# Reading an antibody interface with ZapA

The target is the cell division protein ZapA from Bacteroidales, possibly a single domain of it. The site spans helices, strands and adjoining loops.

Target: MDNSQTHMADSNKLVIQLRIGSQMHTISVQRSQEEIYRKAAKLINDKLGRYAQTYPNQTIEKYMSISILDFAVQALQLEQVQNTAPFVASMEALTSEIEDTLKKEDD

Starting antibody Fv: VH: EVQLQESGPSLVKPSQTLSLTCSVTGDSITSGEWSWIRKFPGNKLEYMGYISSSGYTYYHPSLKSRISITRDTSKNQHYLQLSSVTTEDTATYYCANGLLEYWGEGTLVTVSA VL: DIVLTQSPATLSVTPGDSVSLSCRASQSVFEALHWYQQKSHESPRLLIKYVKHLVSGIPSRFSGSGSGTDFTLSINSVETEDFGMYFCQQDFTDPITFGGGTKLEIK

The two are predicted to dock like this:
Amino acid sequence: MDNSQTHMADSNKLVIQLRIGSQMHTISVQRSQEEIYRKAAKLINDKLGRYAQTYPNQTIEKYMSISILDFAVQALQLEQVQNTAPFVASMEALTSEIEDTLKKEDD
Amino acid sequence: EVQLQESGPSLVKPSQTLSLTCSVTGDSITSGEWSWIRKFPGNKLEYMGYISSSGYTYYHPSLKSRISITRDTSKNQHYLQLSSVTTEDTATYYCANGLLEYWGEGTLVTVSA
Amino acid sequence: DIVLTQSPATLSVTPGDSVSLSCRASQSVFEALHWYQQKSHESPRLLIKYVKHLVSGIPSRFSGSGSGTDFTLSINSVETEDFGMYFCQQDFTDPITFGGGTKLEIK
């Protein structure tokens, strides 16, 4: 009984059905995450549809593979941006401070 | 077994708000998604939108400025509101589950002066 | 929006005939294509999901085939209770859309 500690937290879990391609997926998600999961499924299907229009007569597996690659590349690019953002913000703050100092010396 | 029943007025005047209730028995509305569909004269079916188990809503883009789907979990009901109606909104309105497997009986709403 | 075009608009047959109803999509919906029957004064009834998967309780004289953009609902040996409207529906991409319907009527 005492090691079943996750059940009360799991009351905020939802079981939802998402269609991705031609398959229905039953997924357990946190209630707060339902919207982003639904938006993600729509984004995937939109991409599959665009690939099918651009490159007709391919298998859904090929469209899925290209879509997975594109999303993986985007995820890696976002990771790179996040790793450099604090440094850029620090450099911008220092630049602004220098410019303010130079303006005051003319007085 | 899941059963759905639409209810509401059968006659609505132009420029008013159409309001319908879907009563669900045999399942909790918090355990799935619930849709509204309408059928125009001439047999054209239009998917209108849904409300999810968490209250997230999706609306058909052509209706987005006029439609609202809400729910009352204590009554196990969900609701359709369509504002600023015209005679072109005359249709039979159905509620259904999210996979469109179980449909209500439908209710004809006529928009007329 | 994906346009589903059903043909013919009306099909007049004698009980015992075998028939095929066509649904064509304006772009690929892969296998996310479903068929409904609607009789006078009734709500739509799901017959077939995902092109070819017969719903429990639907007679085996109904079958579906196709993929991509071209789909067929077949009724082997039409019975008197089969007369009514038939609709195809796609849920591959938003918005969900329905075909214009085929009326199956007694000759």

H: and L: mark the antibody's heavy and light chains, each numbered sequentially; unprefixed residues belong to ZapA. Every structure and binding effect here is computed, not measured. Each step is compared with the reference, the best design so far.

## Step 1

If H:S52Y and L:D91G were the only differences, would binding remain the same?

Prediction: No, it would fall sharply.

In the reference, H:S52 in CDR-H2 hydrogen-bonds to E34, and L:D91 in CDR-L3 salt-bridges R19. Tyrosine may crowd the first spot, while glycine removes the charge at the second. No reliable pose emerges.

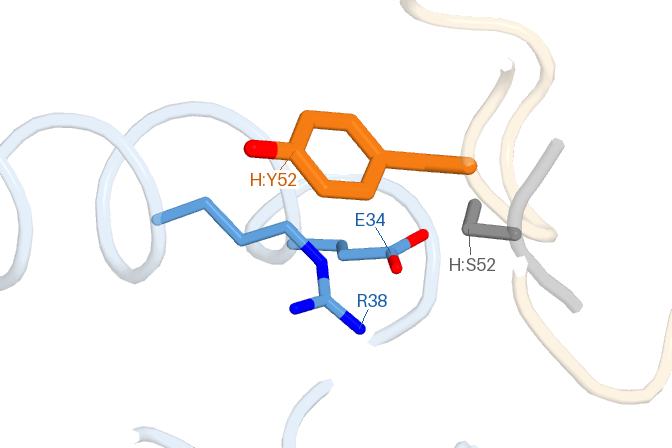
H:S52Y near E34 and R38, with the old side chain gray, the new one orange and target residues blue. These views use one predicted model apiece and draw its polar contacts as dashes; the text counts only contacts that most of the models share.

## Step 2

After H:Y56D and H:L99S, how well does the antibody bind?

Prediction: Probably far less well.

H:Y56 in CDR-H2 rests against E35 and R38, and H:L99 in CDR-H3 against M24. Both replacements are smaller and more polar, probably sacrificing packing, and the placement becomes uncertain.

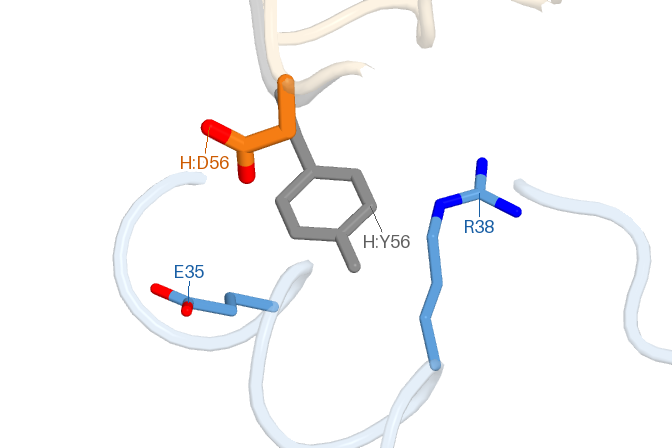
H:Y56D near E35 and R38.

## Step 3

With H:Y50E and H:S52N, would the antibody hold on more firmly?

Prediction: No, much less firmly.

These CDR-H2 mutations replace a ring lying against R38 and the hydroxyl bonded to E34. No dependable pose remains to show which matters more.

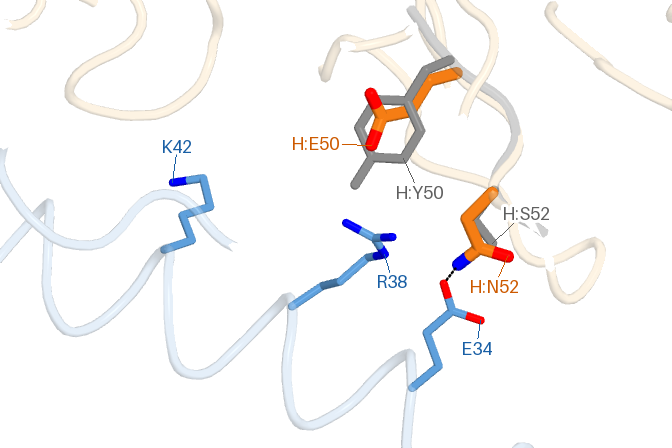
H:S52N and H:Y50E near E34, R38 and K42.

## Step 4

Do H:S54K and L:F92H strengthen or weaken the complex?

Prediction: They weaken it greatly.

H:S54 in CDR-H2 touches L14 and hydrogen-bonds to E34; L:F92 in CDR-L3 covers G21, L48 and G49. Lysine may be too long, or histidine too polar. The model finds no convincing pose.

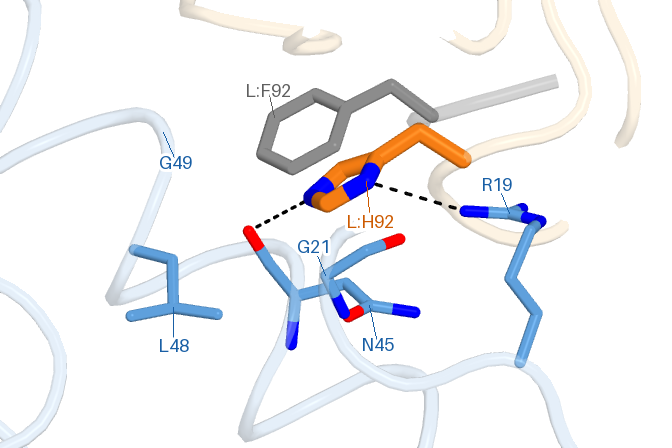
L:F92H near G21, L48 and G49.

## Step 5

Is the L:T93R variant better, worse or the same at binding?

Prediction: Far better.

Threonine in CDR-L3 only grazes D46. Arginine lies against N45 and D46 and salt-bridges the latter, apparently outweighing the nearby positive charge of R50. Framework H:R71 also ceases to sit near like-charged R31. This variant becomes the reference.

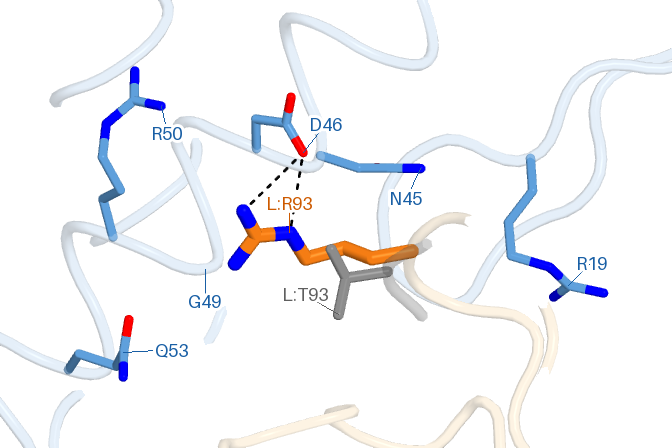
L:T93R near N45, D46 and R50.

## Step 6

How should H:S53G with L:S28Y rank for binding?

Prediction: About level with the reference.

Tyrosine in CDR-L1 turns a glancing contact with A52 into packing, while glycine in CDR-H2 gives up a faint touch on L14. The effects may be small or may cancel. Neither mutation is kept.

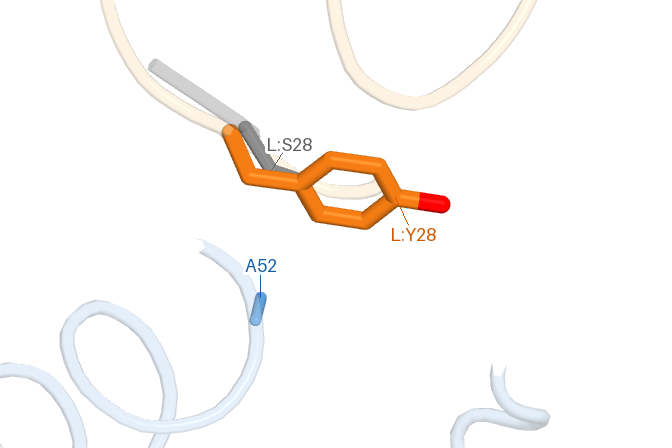
L:S28Y near A52.

## Step 7

If only L:F30V and L:Y50I differed, would binding remain the same?

Prediction: No, it would drop steeply.

L:F30 in CDR-L1 nestles against L48, I60 and Y63, while L:Y50 in CDR-L2 packs against and hydrogen-bonds to R19. Valine has less reach, isoleucine lacks the hydroxyl, and no trustworthy pose results.

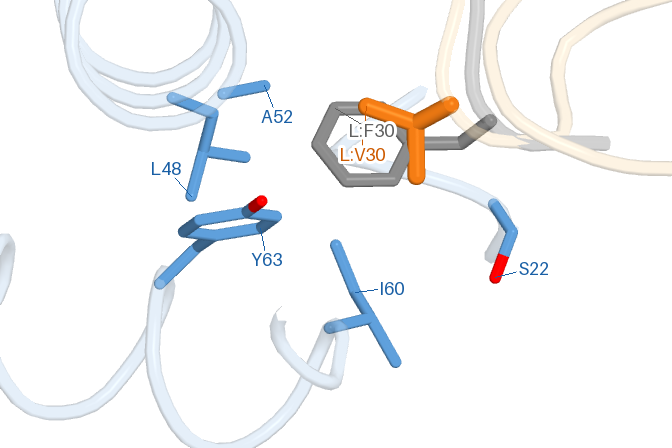
L:F30V near L48, I60 and Y63.

## Step 8

After H:Y56E, how well does the antibody bind?

Prediction: Probably much less well.

The tyrosine spans E34, E35 and R38. Glutamate removes the ring and brings negative charge toward two acids, plausibly explaining why this mutation alone leaves the pose unresolved.

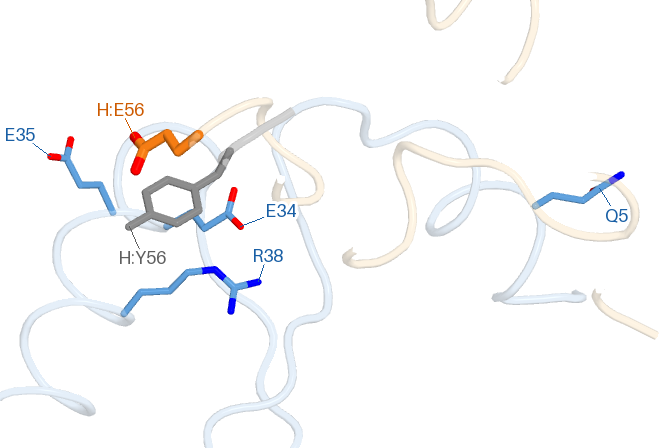
H:Y56E near E34, E35 and R38.

## Step 9

Would H:Y56E together with L:F92L give a firmer hold?

Prediction: No, a far looser one.

Here a pose does form, with H:E56 against like-charged E35, and H:Y50 loses its hydrogen bond to R38. Leucine retains G21 and N45 but misses L48 and G49. Since H:Y56E is damaging alone, leucine's share is unclear.

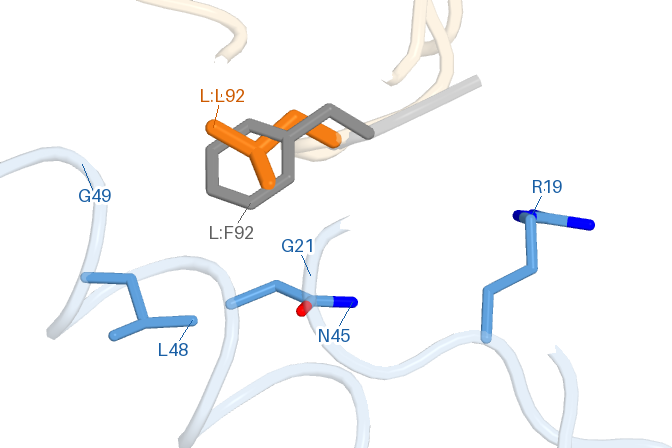
L:F92L near G21, N45, L48 and G49.

## Step 10

Do H:Y50H and H:S53R strengthen or weaken the complex?

Prediction: They weaken it substantially.

H:R53 trades a faint touch on L14 for a hydrogen bond to the V15 backbone. However, histidine loses tyrosine's bond to R38, and H:Y56 also slips off R38. Loosening around that arginine may be the cost.

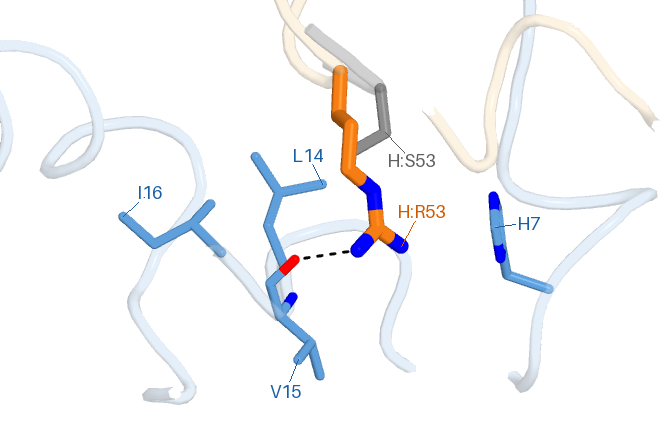
H:S53R near L14 and V15.

## Step 11

Is L:S28Y with L:Y50Q better, worse or the same for binding?

Prediction: Better.

L:Y28 now reaches Y63 as well as A52. Glutamine preserves the packing and hydrogen bond with R19 and adds a bond to the S22 backbone. L:F30 and L:E31 also settle against S22, although L:D91 loses its backbone bond to R19. Either mutation may contribute, and both carry forward.

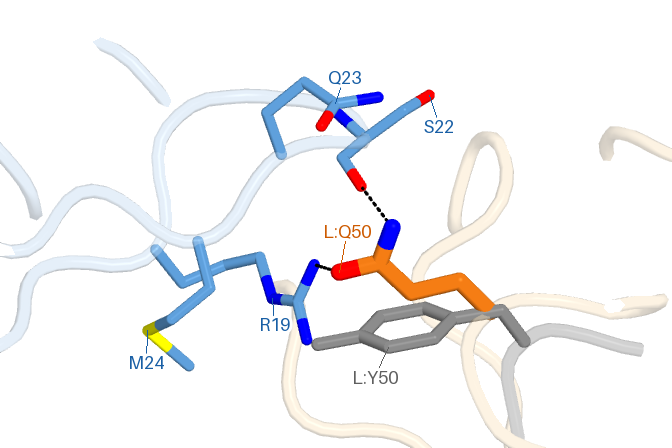
L:Y50Q near R19 and S22.

## Step 12

How should H:E33D with L:D94E rank for binding?

Prediction: Above the reference.

Both acids keep their charge but change length. H:D33 in CDR-H1 retains the R38 salt bridge, whereas L:E94 in CDR-L3 loses the bridge to K42. Elsewhere, L:F30 gains G21 and L:E31 gains I60. The mutated residues' own contacts do not explain the improvement. Both join the reference.

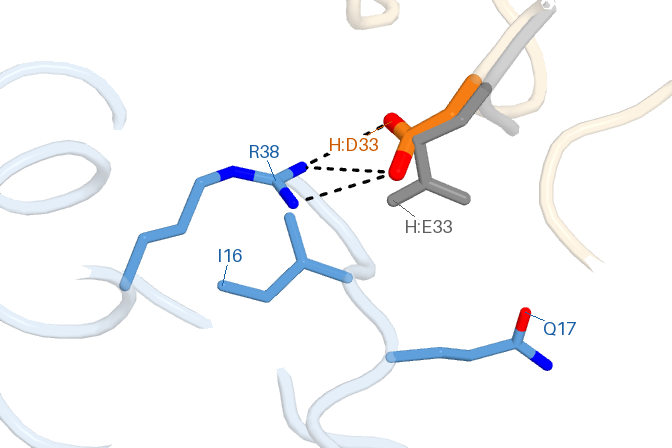
H:E33D near R38.

## Step 13

With only L:A32E and L:Q50D changed, would binding remain the same?

Prediction: No, it would decrease greatly.

Alanine in CDR-L1 already touches R19, and glutamate adds a salt bridge. But the shorter L:D50 loses glutamine's bonds to R19 and S22, and H:L99 leaves Q17 and M24. The extra charge pairing apparently cannot compensate.

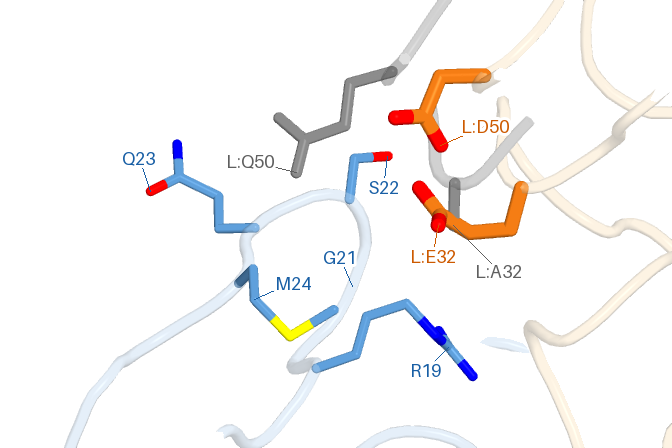
L:A32E and L:Q50D near R19 and S22.

## Step 14

After L:F30L and L:D91I, how well does the antibody bind?

Prediction: Probably far more weakly.

Leucine keeps G21 and I60 but loses the ring's contacts with S22, L48 and Y63. Isoleucine still touches R19 and bonds to it through the backbone, but cannot form a salt bridge. Either loss could matter.

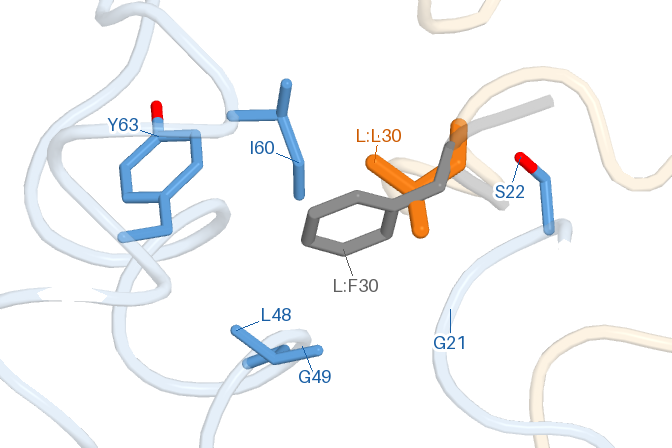
L:F30L near S22, L48, I60 and Y63.

## Step 15

Would H:Y50H and H:S54T make the antibody hold on more firmly?

Prediction: No, less firmly.

Threonine reproduces serine's contacts with L14, R31 and E34. Histidine again fails to engage R38, making it the likelier cause, and H:Y56 loses touch with E34.

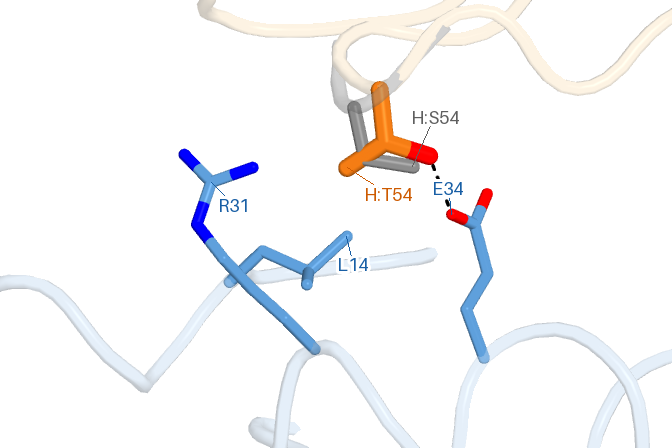
H:S54T near L14, R31 and E34.

## Step 16

Do H:Y56D and L:F92M strengthen or weaken the complex?

Prediction: They weaken it considerably.

Aspartate gives up tyrosine's packing and sits near E34, where repulsion is likely. Methionine keeps G21, N45 and L48 but loses G49 and the backbone bond to N45.

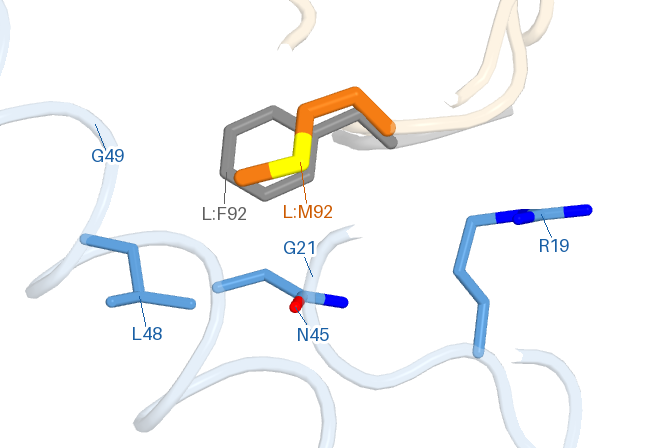
L:F92M near G21, N45, L48 and G49.

## Step 17

Is H:D33N with H:S52D better, worse or the same for binding?

Prediction: Far worse.

Asparagine removes the charge paired with R38, while aspartate puts an acid where serine bonded to E34. Both plausibly upset the local charge balance, and no clear pose emerges.

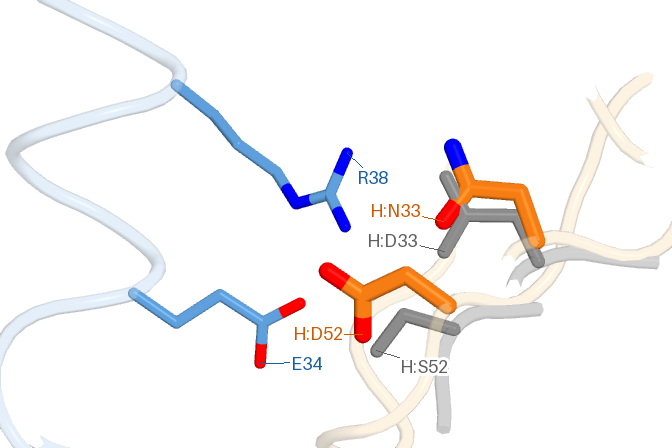
H:S52D and H:D33N near E34 and R38, with the variant laid onto the earlier design's pose.

## Step 18

How should H:Y50E rank for binding?

Prediction: Far below the reference.

Tyrosine both packs against R38 and hydrogen-bonds to it. Glutamate, despite its complementary charge, scarcely reaches it, and H:L99 and L:F30 lose contacts too. Shape seems to matter more than charge here.

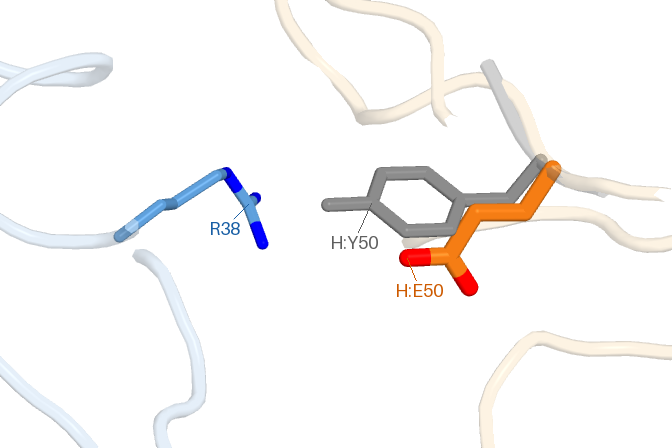
H:Y50E near R38.

## What ZapA asks of a binder

The best design comes from step 12 and carries H:E33D, L:S28Y, L:Y50Q, L:T93R and L:D94E. It is predicted to bind far better than the start, with a confidently modelled interface.

Final design: VH: EVQLQESGPSLVKPSQTLSLTCSVTGDSITSGDWSWIRKFPGNKLEYMGYISSSGYTYYHPSLKSRISITRDTSKNQHYLQLSSVTTEDTATYYCANGLLEYWGEGTLVTVSA VL: DIVLTQSPATLSVTPGDSVSLSCRASQYVFEALHWYQQKSHESPRLLIKQVKHLVSGIPSRFSGSGSGTDFTLSINSVETEDFGMYFCQQDFREPITFGGGTKLEIK

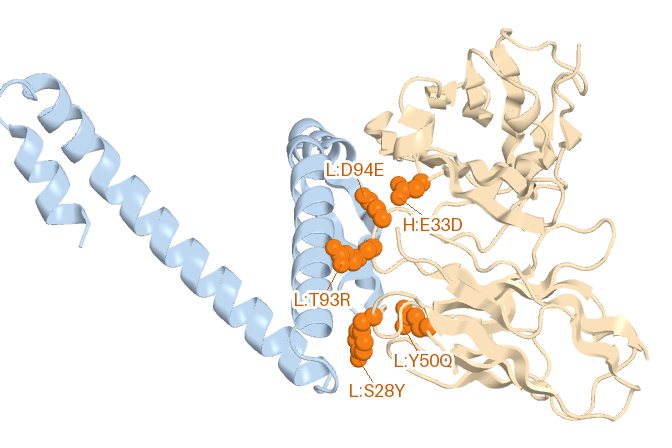
The final complex, with ZapA pale blue, the antibody pale orange and side chains that differ from the start as orange spheres.

On the heavy chain, the predictions favor an acid at H:33 and tyrosines at H:50 and H:56 around R38, small hydroxyl side chains at H:52 and H:54 facing E34, and leucine at H:99 against Q17 and M24.

On the light chain, they favor arginine at L:93 for D46, the clearest single gain. Aromatic rings at L:28, L:30 and L:92 cover the surface around G21, L48, A52, I60 and Y63. R19 is met by aspartate at L:91 and by glutamine at L:50, which also reaches the S22 backbone. Most of these preferences rest on paired mutations and remain tentative.

The predictions argue against acids at H:50 or H:56, against replacing the rings at L:30 and L:92, and against gaining a salt bridge at the expense of established packing and hydrogen bonds.